Engineer: An aspartate on one of the target's helices, hydrogen-bonded to the nanobody's CDR2, marks this site. The target is a core-binding (CB) domain-containing protein from a Candidatus Bathyarchaeota archaeon.

Target: MGRAKYGYLLQDIDIKRWYENVARGSEVTADVYLRRLGAFCKHFKLKPKRLVALGEDELYNLLLDYVSALERAGRAGSYIESALKAVKSWLAHNGIEIRRRIKIRGARDTPSLTVDQNFRGMIP

Starting nanobody: DVQLVESGGGLVQPGGSLRLSCAASESIISRHAMAWYRQGPGEQRELVAVITIGGGTDYADSVKGRFTISRDNAKNMVYLLMSNLRPEDTAVYYCNRGNNKPWGQGTQVTVSS

Predicted starting complex, target first:
Amino acid sequence: MGRAKYGYLLQDIDIKRWYENVARGSEVTADVYLRRLGAFCKHFKLKPKRLVALGEDELYNLLLDYVSALERAGRAGSYIESALKAVKSWLAHNGIEIRRRIKIRGARDTPSLTVDQNFRGMIP
Amino acid sequence: DVQLVESGGGLVQPGGSLRLSCAASESIISRHAMAWYRQGPGEQRELVAVITIGGGTDYADSVKGRFTISRDNAKNMVYLLMSNLRPEDTAVYYCNRGNNKPWGQGTQVTVSS
């Protein structure tokens, strides 16, 4: 339906398993996550499976660089937050957790994004 | 704390084969994506192969069709089967779980006639 641009990613069984697991909680969230992961990977010219082989420092720096790129492009903080959640979701599916803080410029008038937003957006 | 120990390297002639092994001290192989990296003389460490939790694989273009990554969750091992080796494959090979924790000592592969 709205998956045409990044639907090709579902041809990979690992991506499909991740997508379907997210979709058990919300199909809308799974579709958003697929688009965000696809855009992230396209931006850096990396395959999703290559991300899981990167070190924690490199992954953290890529996420920081992506936030900066999206801020320069005028993207809303909510878009940027969903992009971080999507990439972190894919990484977590592969046993990788990025716990270091990533701040998003559009959140200057709200509580800390790293703790509160992850907690509010991460329903088991 | 998990330790990853590489072994199986050696001196081999061009066209030869080697199987590298990566042993983990705890049952972590099944819970993480695993990868092999290599670092040649004077070069930066580069990704060679990755295997996801689900068993999907990907390879550097320079080794596609010649190298195979696999794992044995029961033995807590990851392997890299290297075939048709070339001098440019000479490097120290490292395994890691895709989280850039301390690197092991690696295992030397030298391809020379």
């Amino acid at each position: 339906m709205g998956r045409a641009k990044y639907g090709y990613l579902l041809q990979d069984i690992d991506i499909k398993r991740w997508y379907e697991n997210v979709a058990r909680g919300s199909e809308v969230t799974a579709d958003v996550y697929l688009r965000r992961l696809g855009a992230f990977c396209k931006h850096f010219k990396l395959k999703p499976k290559r991300l899981v082989a990167l070190g924690e420092d490199e992954l953290y720096n890529l996420l920081l660089d992506y936030v900066s790129a999206l801020e320069r492009a005028g993207r809303a903080g909510s878009y940027i937050e969903s992009a971080l959640k999507a990439v972190k979701s894919w990484l977590a599916h592969n046993g990788i957790e990025i716990r270091r803080r990533i701040k998003i410029r559009g959140a200057r008038d709200t509580p800390s994004l790293t703790v509160d937003q992850n907690f509010r957006g991460m329903i088991p | 704390d998990v330790q990853l120990v590489e072994s199986g390297g050696g001196l081999v002639q061009p066209g030869g084969s080697l199987r590298l092994s990566c042993a983990a001290s705890e049952s972590i192989i099944s819970r993480h994506a695993m990868a092999w990296y290599r670092q040649g003389p004077g070069e930066q460490r580069e990704l060679v192969a990755v295997i996801t939790i689900g068993g999907g694989t990907d390879y550097a273009d320079s080794v596609k069709g010649r190298f195979t990554i696999s794992r044995d969750n029961a033995k807590n091992m990851v392997y890299l089967l290297m075939s048709n080796l070339r001098p440019e494959d000479t490097a120290v090979y490292y395994c890691n779980r895709g989280n850039n924790k301390p690197w092991g000592q690696g295992t030397q592969v030298t391809v020379s006639s």

Analyst: That is the target's Asp14, with numbering sequential along each chain, not by an antibody scheme. All structures and binding effects here are computed, and confirming them would take experiments. Each step changes the binder and is compared with the reference, the best design so far.

Engineer: Ala33 in CDR1 rests against the target's Val52. Would changing alanine 33 to leucine give me a better binder?

Analyst: No, a far worse one is predicted, with no reliable bound arrangement. Leucine probably needs more room than is available.

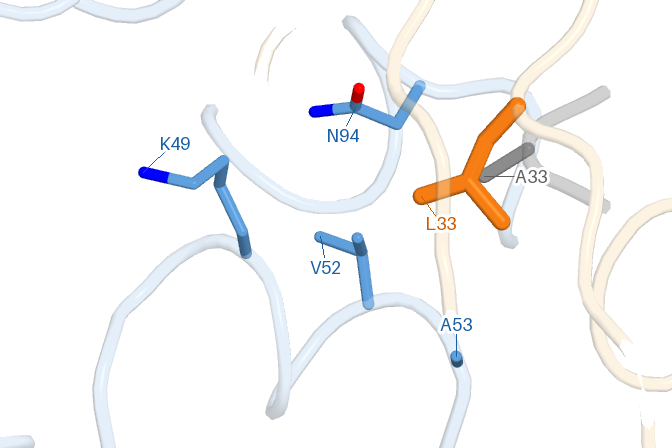
Alanine 33 to leucine near target Val52 and Asn94, with the old side chain gray, the new orange and the target's residues blue. In every panel, a dashed line is a polar contact in that particular model; the text follows the consensus of the predictions, so the two can differ.

Engineer: In CDR2, Gly55 grazes target Asp14, while Asp58 forms salt bridges with target Lys47 and Arg50. Would glycine 55 to asparagine plus aspartate 58 to tyrosine leave binding unaffected?

Analyst: No, predicted binding rises, and this becomes the reference. Asn55 still only grazes Asp14. Tyr58 lies against Lys47 and Arg50 without the salt bridges, and binder Val50 and Tyr59 lose contacts. None of that explains the gain.

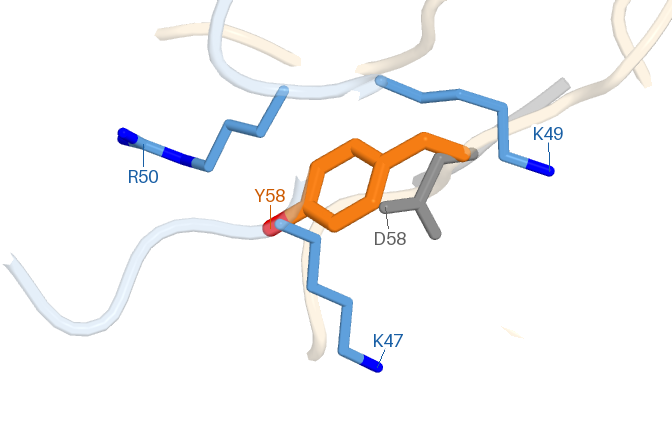
Aspartate 58 to tyrosine beside target Lys47, Lys49 and Arg50.

Engineer: Ala33 now touches target Val52 and Asn94, bonding backbone to backbone with the latter. Is alanine 33 to isoleucine, with tyrosine 58 to proline at the Lys47 and Arg50 contact, likely to hurt?

Analyst: Yes, it likely hurts badly. The binder docks differently, with Ile33 against target Leu10, Lys16 and Tyr19, and Pro58 against target Gly7. Either change could be responsible.

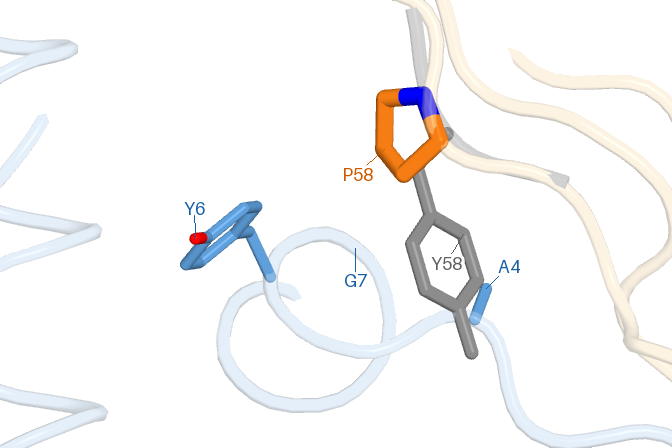
Tyrosine 58 to proline near target Tyr6 and Gly7, with the old binder overlaid on the new pose.

Engineer: His32 in CDR1 hydrogen-bonds to target Gly95's backbone, and Gly56's backbone to target Asp14. Does histidine 32 to asparagine with glycine 56 to aspartate count as a gain of binding?

Analyst: No, a large loss is predicted, without a dependable pose. Asp56 might be repelled by target Asp12 and Asp14, though its effect isn't isolated.

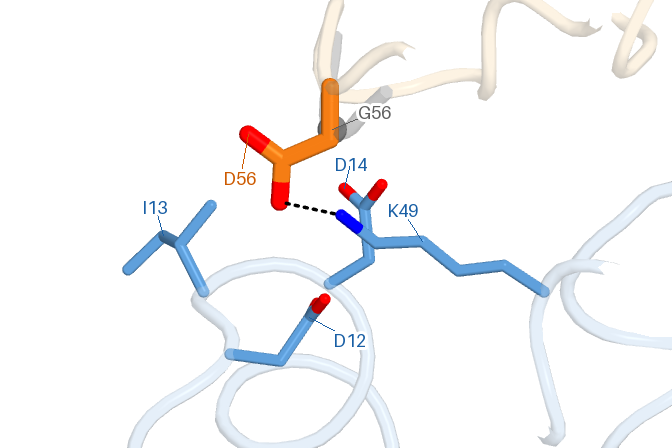
Glycine 56 to aspartate near target Asp12 and Asp14.

Engineer: Gly54's backbone bonds to target Arg17, and Gly98 in CDR3 skims target Val52, Ala53 and Leu54. Is glycine 54 to glutamine with glycine 98 to leucine bad news?

Analyst: Yes, very bad news for predicted binding. No convincing complex emerges. Either position may need glycine's smallness or backbone freedom.

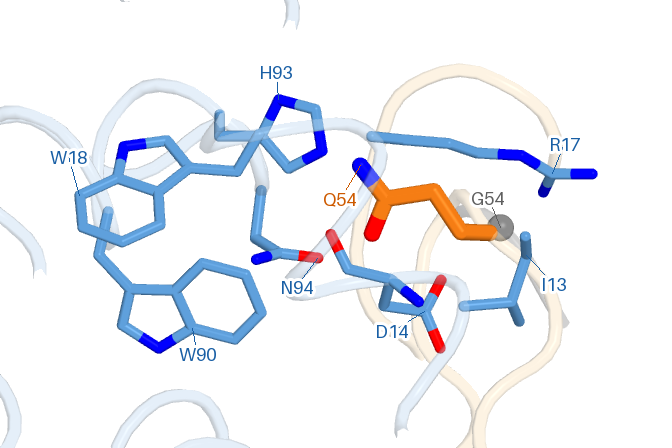
Glycine 54 to glutamine, overlaid on the earlier pose, near target Asp14 and Arg17.

Engineer: Val50 in CDR2 brushes target Lys49, Val52 and Ala53. Tag valine 50 to methionine: better, worse or tie.

Analyst: Worse, by a large computed margin. Met50 presses on Val52, but binder Ala33 loses that contact and its backbone bond to target Asn94. The longer side chain seems to displace CDR1.

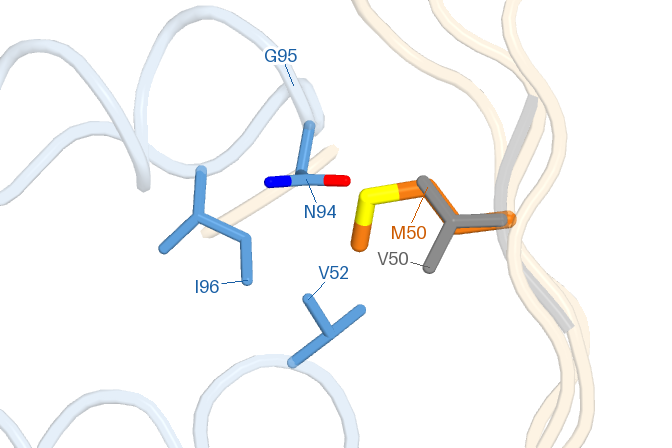
Valine 50 to methionine near target Val52 and Asn94, with the old binder overlaid on the new pose.

Engineer: Gly56 still bonds to target Asp14, and Tyr58 lies against target Lys47 and Arg50. Would glycine 56 to threonine with tyrosine 58 to aspartate give a better binder?

Analyst: Yes, a better one is predicted, and both carry forward. Thr56 touches and hydrogen-bonds to target Asp12, while Asp58 restores the salt bridges. Binder Val50 and Ile53 gain contact with target Ala53 and His93, respectively. A hydroxyl beside an acid and a carboxylate beside positive charges could both contribute.

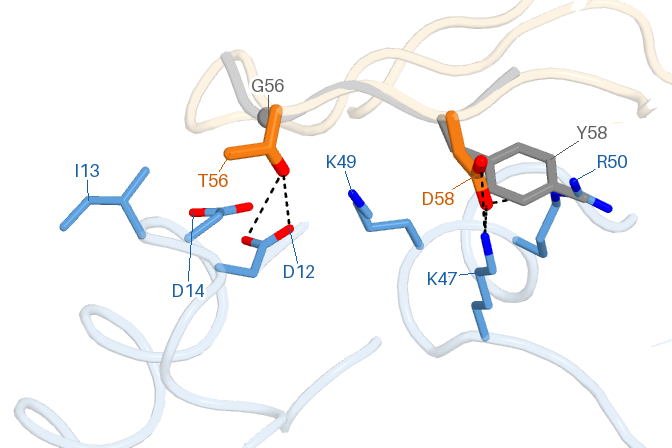
Glycine 56 to threonine and tyrosine 58 to aspartate, with target Asp12, Lys47 and Arg50.

Engineer: Asn99 in CDR3 bonds backbone to backbone with target Ala53. Would asparagine 99 to valine leave binding unaffected?

Analyst: No, predicted binding drops steeply, and the binder's placement becomes uncertain. The loop may need a backbone shape that asparagine adopts more readily.

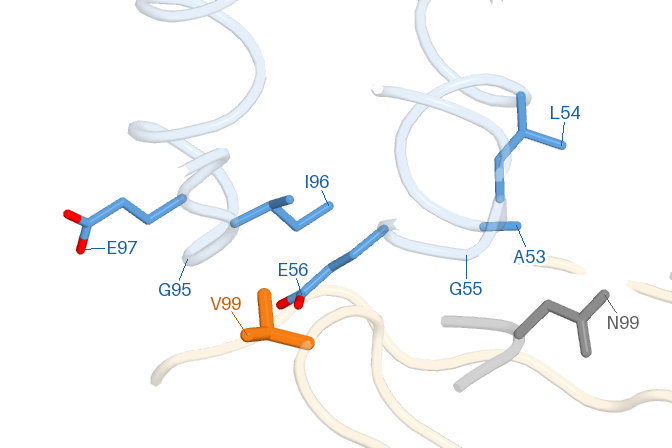
Asparagine 99 to valine, overlaid on the earlier pose, near target Ala53 and Gly55.

Engineer: Ile53 contacts target His93 and Asn94, and Gly54's backbone now bonds to target Asp14. Is isoleucine 53 to phenylalanine with glycine 54 to proline likely to hurt?

Analyst: Yes, severe harm is expected, with no trustworthy pose. Proline removes the backbone NH and restricts the turn, a plausible cause, but phenylalanine may share the blame.

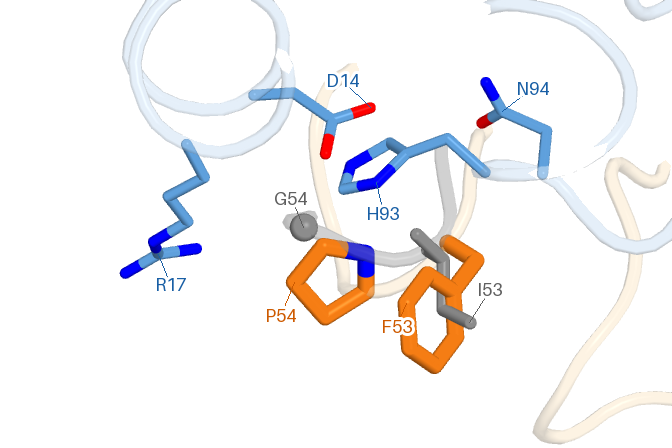
Isoleucine 53 to phenylalanine and glycine 54 to proline, with target Asp14, His93 and Asn94.

Engineer: Thr56 bonds to target Asp12, and Gly98 skims target Val52 through Leu54. Is threonine 56 to isoleucine with glycine 98 to phenylalanine a gain-of-binding variant?

Analyst: No, it loses heavily in the prediction and finds no clear docking position. Losing the hydroxyl or crowding position 98 could each account for that.

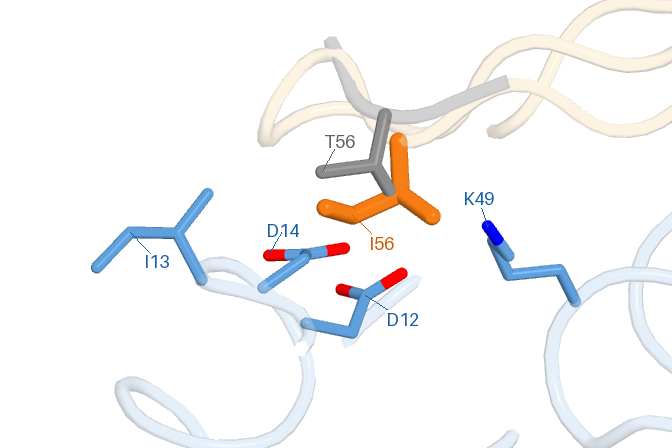
Threonine 56 to isoleucine, overlaid on the earlier pose, near target Asp12 and Asp14.

Engineer: Thr52 in CDR2 hydrogen-bonds to target Asp14 and nestles against it and Lys49. Is threonine 52 to serine bad news?

Analyst: Yes, modelled binding is far worse. Ser52 keeps the hydrogen bond but loses the packing, and binder Ala33 and Ile53 lose contacts around target Asn94. Threonine's methyl group probably helps seat both loops.

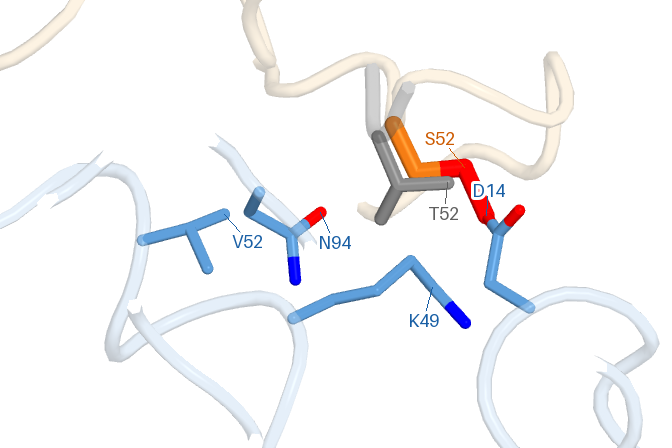
Threonine 52 to serine beside target Asp14 and Lys49.

Engineer: His32 leans on target Gly95 and bonds to its backbone. Is histidine 32 to threonine better, worse or a tie?

Analyst: Better, as computed, so it joins the reference. Thr32 bonds to target Asn94's backbone instead. Its short hydroxyl side chain may reinforce the neighbouring backbone pairing by binder Ala33.

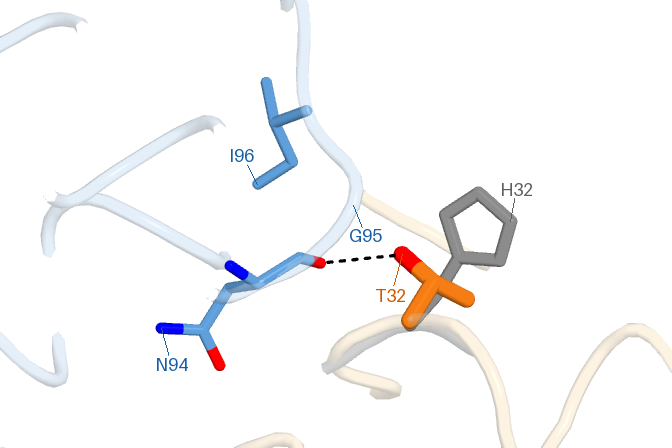
Histidine 32 to threonine beside target Asn94 and Gly95.

Engineer: Asn99 retains its backbone bond to target Ala53. Would asparagine 99 to serine give me a better binder?

Analyst: No, a worse one is predicted. Ser99 loses that bond and only brushes target Gly55. As with valine, this suggests the side chain influences where the backbone sits.

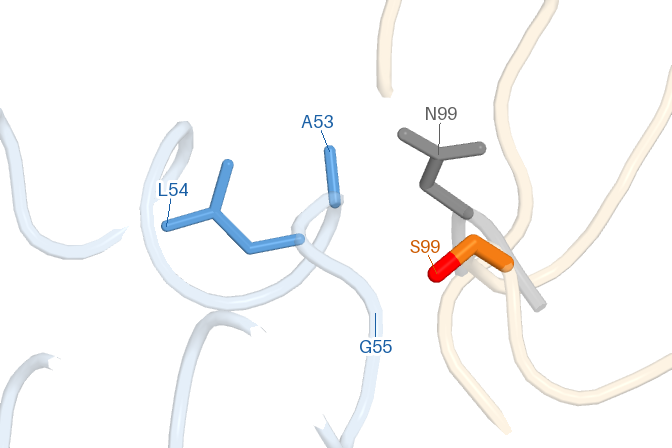
Asparagine 99 to serine near target Ala53 and Gly55.

Engineer: Ala33 fits against target Val52 and Asn94. Would alanine 33 to methionine leave binding unaffected?

Analyst: No, computed binding falls sharply. Met33 keeps the backbone bond to Asn94 and reaches target Val52, Ala53 and Ile96, but stops packing against Asn94. Taken with leucine, this suggests a close fit matters more here than added hydrophobic surface.

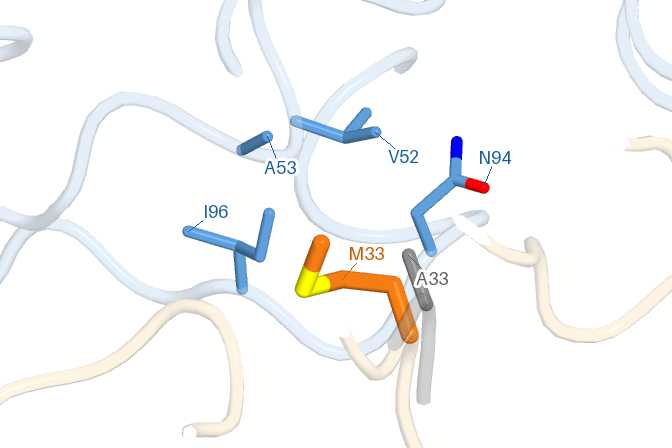
Alanine 33 to methionine among target Val52, Ala53, Asn94 and Ile96.

Engineer: Thr52 sits against target Asp14 and Lys49. Is threonine 52 to tyrosine likely to hurt?

Analyst: Yes, a large loss is expected. Tyr52 contacts both, plus target Val52, and bonds to Lys49's backbone instead of Asp14. Binder Thr56 gains a bond to Asp14, but Ala33 and Val50 lose their packing. The ring probably props them away from the target.

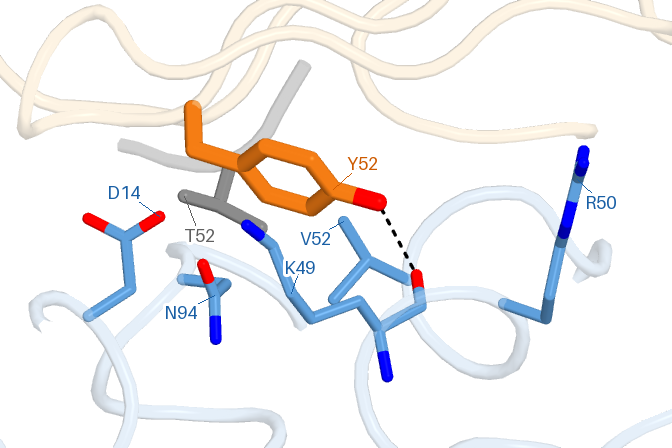
Threonine 52 to tyrosine with target Asp14, Lys49 and Val52.

Engineer: Ile53 touches target His93 and Asn94, its backbone bonding to the latter. Should isoleucine 53 to arginine be considered a gain of binding?

Analyst: Yes, it gains in the prediction and becomes the reference. Arg53 keeps those contacts and adds hydrogen bonds to His93's side chain and backbone. Packing against target Asp14 shifts from binder Thr52 to Thr56. Arginine's long stem likely stands in for isoleucine while its tip reaches polar partners.

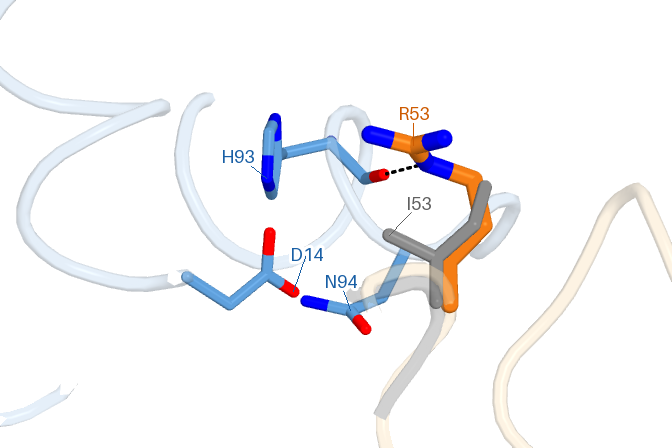
Isoleucine 53 to arginine beside target His93 and Asn94.

Engineer: Thr52 still bonds to target Asp14. Asn100 in CDR3 touches target Gly55 and bonds to target Glu56's backbone. Is threonine 52 to aspartate with asparagine 100 to histidine bad news?

Analyst: Yes, predicted binding is far worse, with no credible complex. Repulsion between Asp52 and Asp14 is plausible, though histidine's effect cannot be separated.

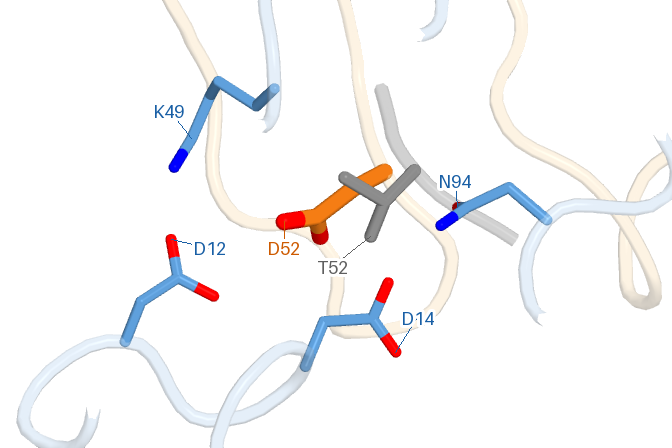
Threonine 52 to aspartate near target Asp14 and Lys49.

Engineer: Which design is best overall?

Analyst: The one carrying histidine 32 to threonine, isoleucine 53 to arginine, glycine 55 to asparagine and glycine 56 to threonine. It is predicted to bind far better than the start, with a confidently modelled interface.

Final nanobody: DVQLVESGGGLVQPGGSLRLSCAASESIISRTAMAWYRQGPGEQRELVAVITRGNTTDYADSVKGRFTISRDNAKNMVYLLMSNLRPEDTAVYYCNRGNNKPWGQGTQVTVSS

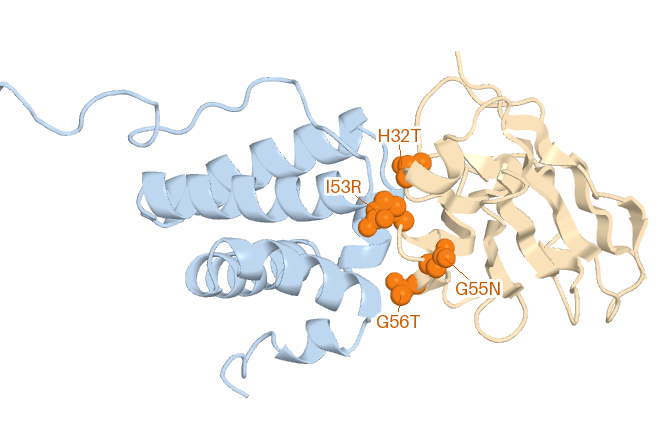
The whole final complex, target pale blue and binder pale orange, with side chains that differ from the start as orange spheres.

Engineer: What does this target want from a binder?

Analyst: The predictions favor small Ala33 against target Val52 and Asn94, with Thr32 and Arg53 offering hydrogen bonds around target His93 and Asn94. They favor threonine at 52 for target Asp14, and Asn99 for the backbone bond to target Ala53. Thr56 facing target Asp12 and Asp58 facing target Lys47 and Arg50 are supported only as a pair.

They disfavor extra bulk at binder positions 33, 50 and 52, trimming Thr52 to serine, and valine or serine at 99. On weaker evidence from paired changes, they also favor keeping glycine at 54 and 98, and keeping acids at 52 and 56 away from the target's aspartates.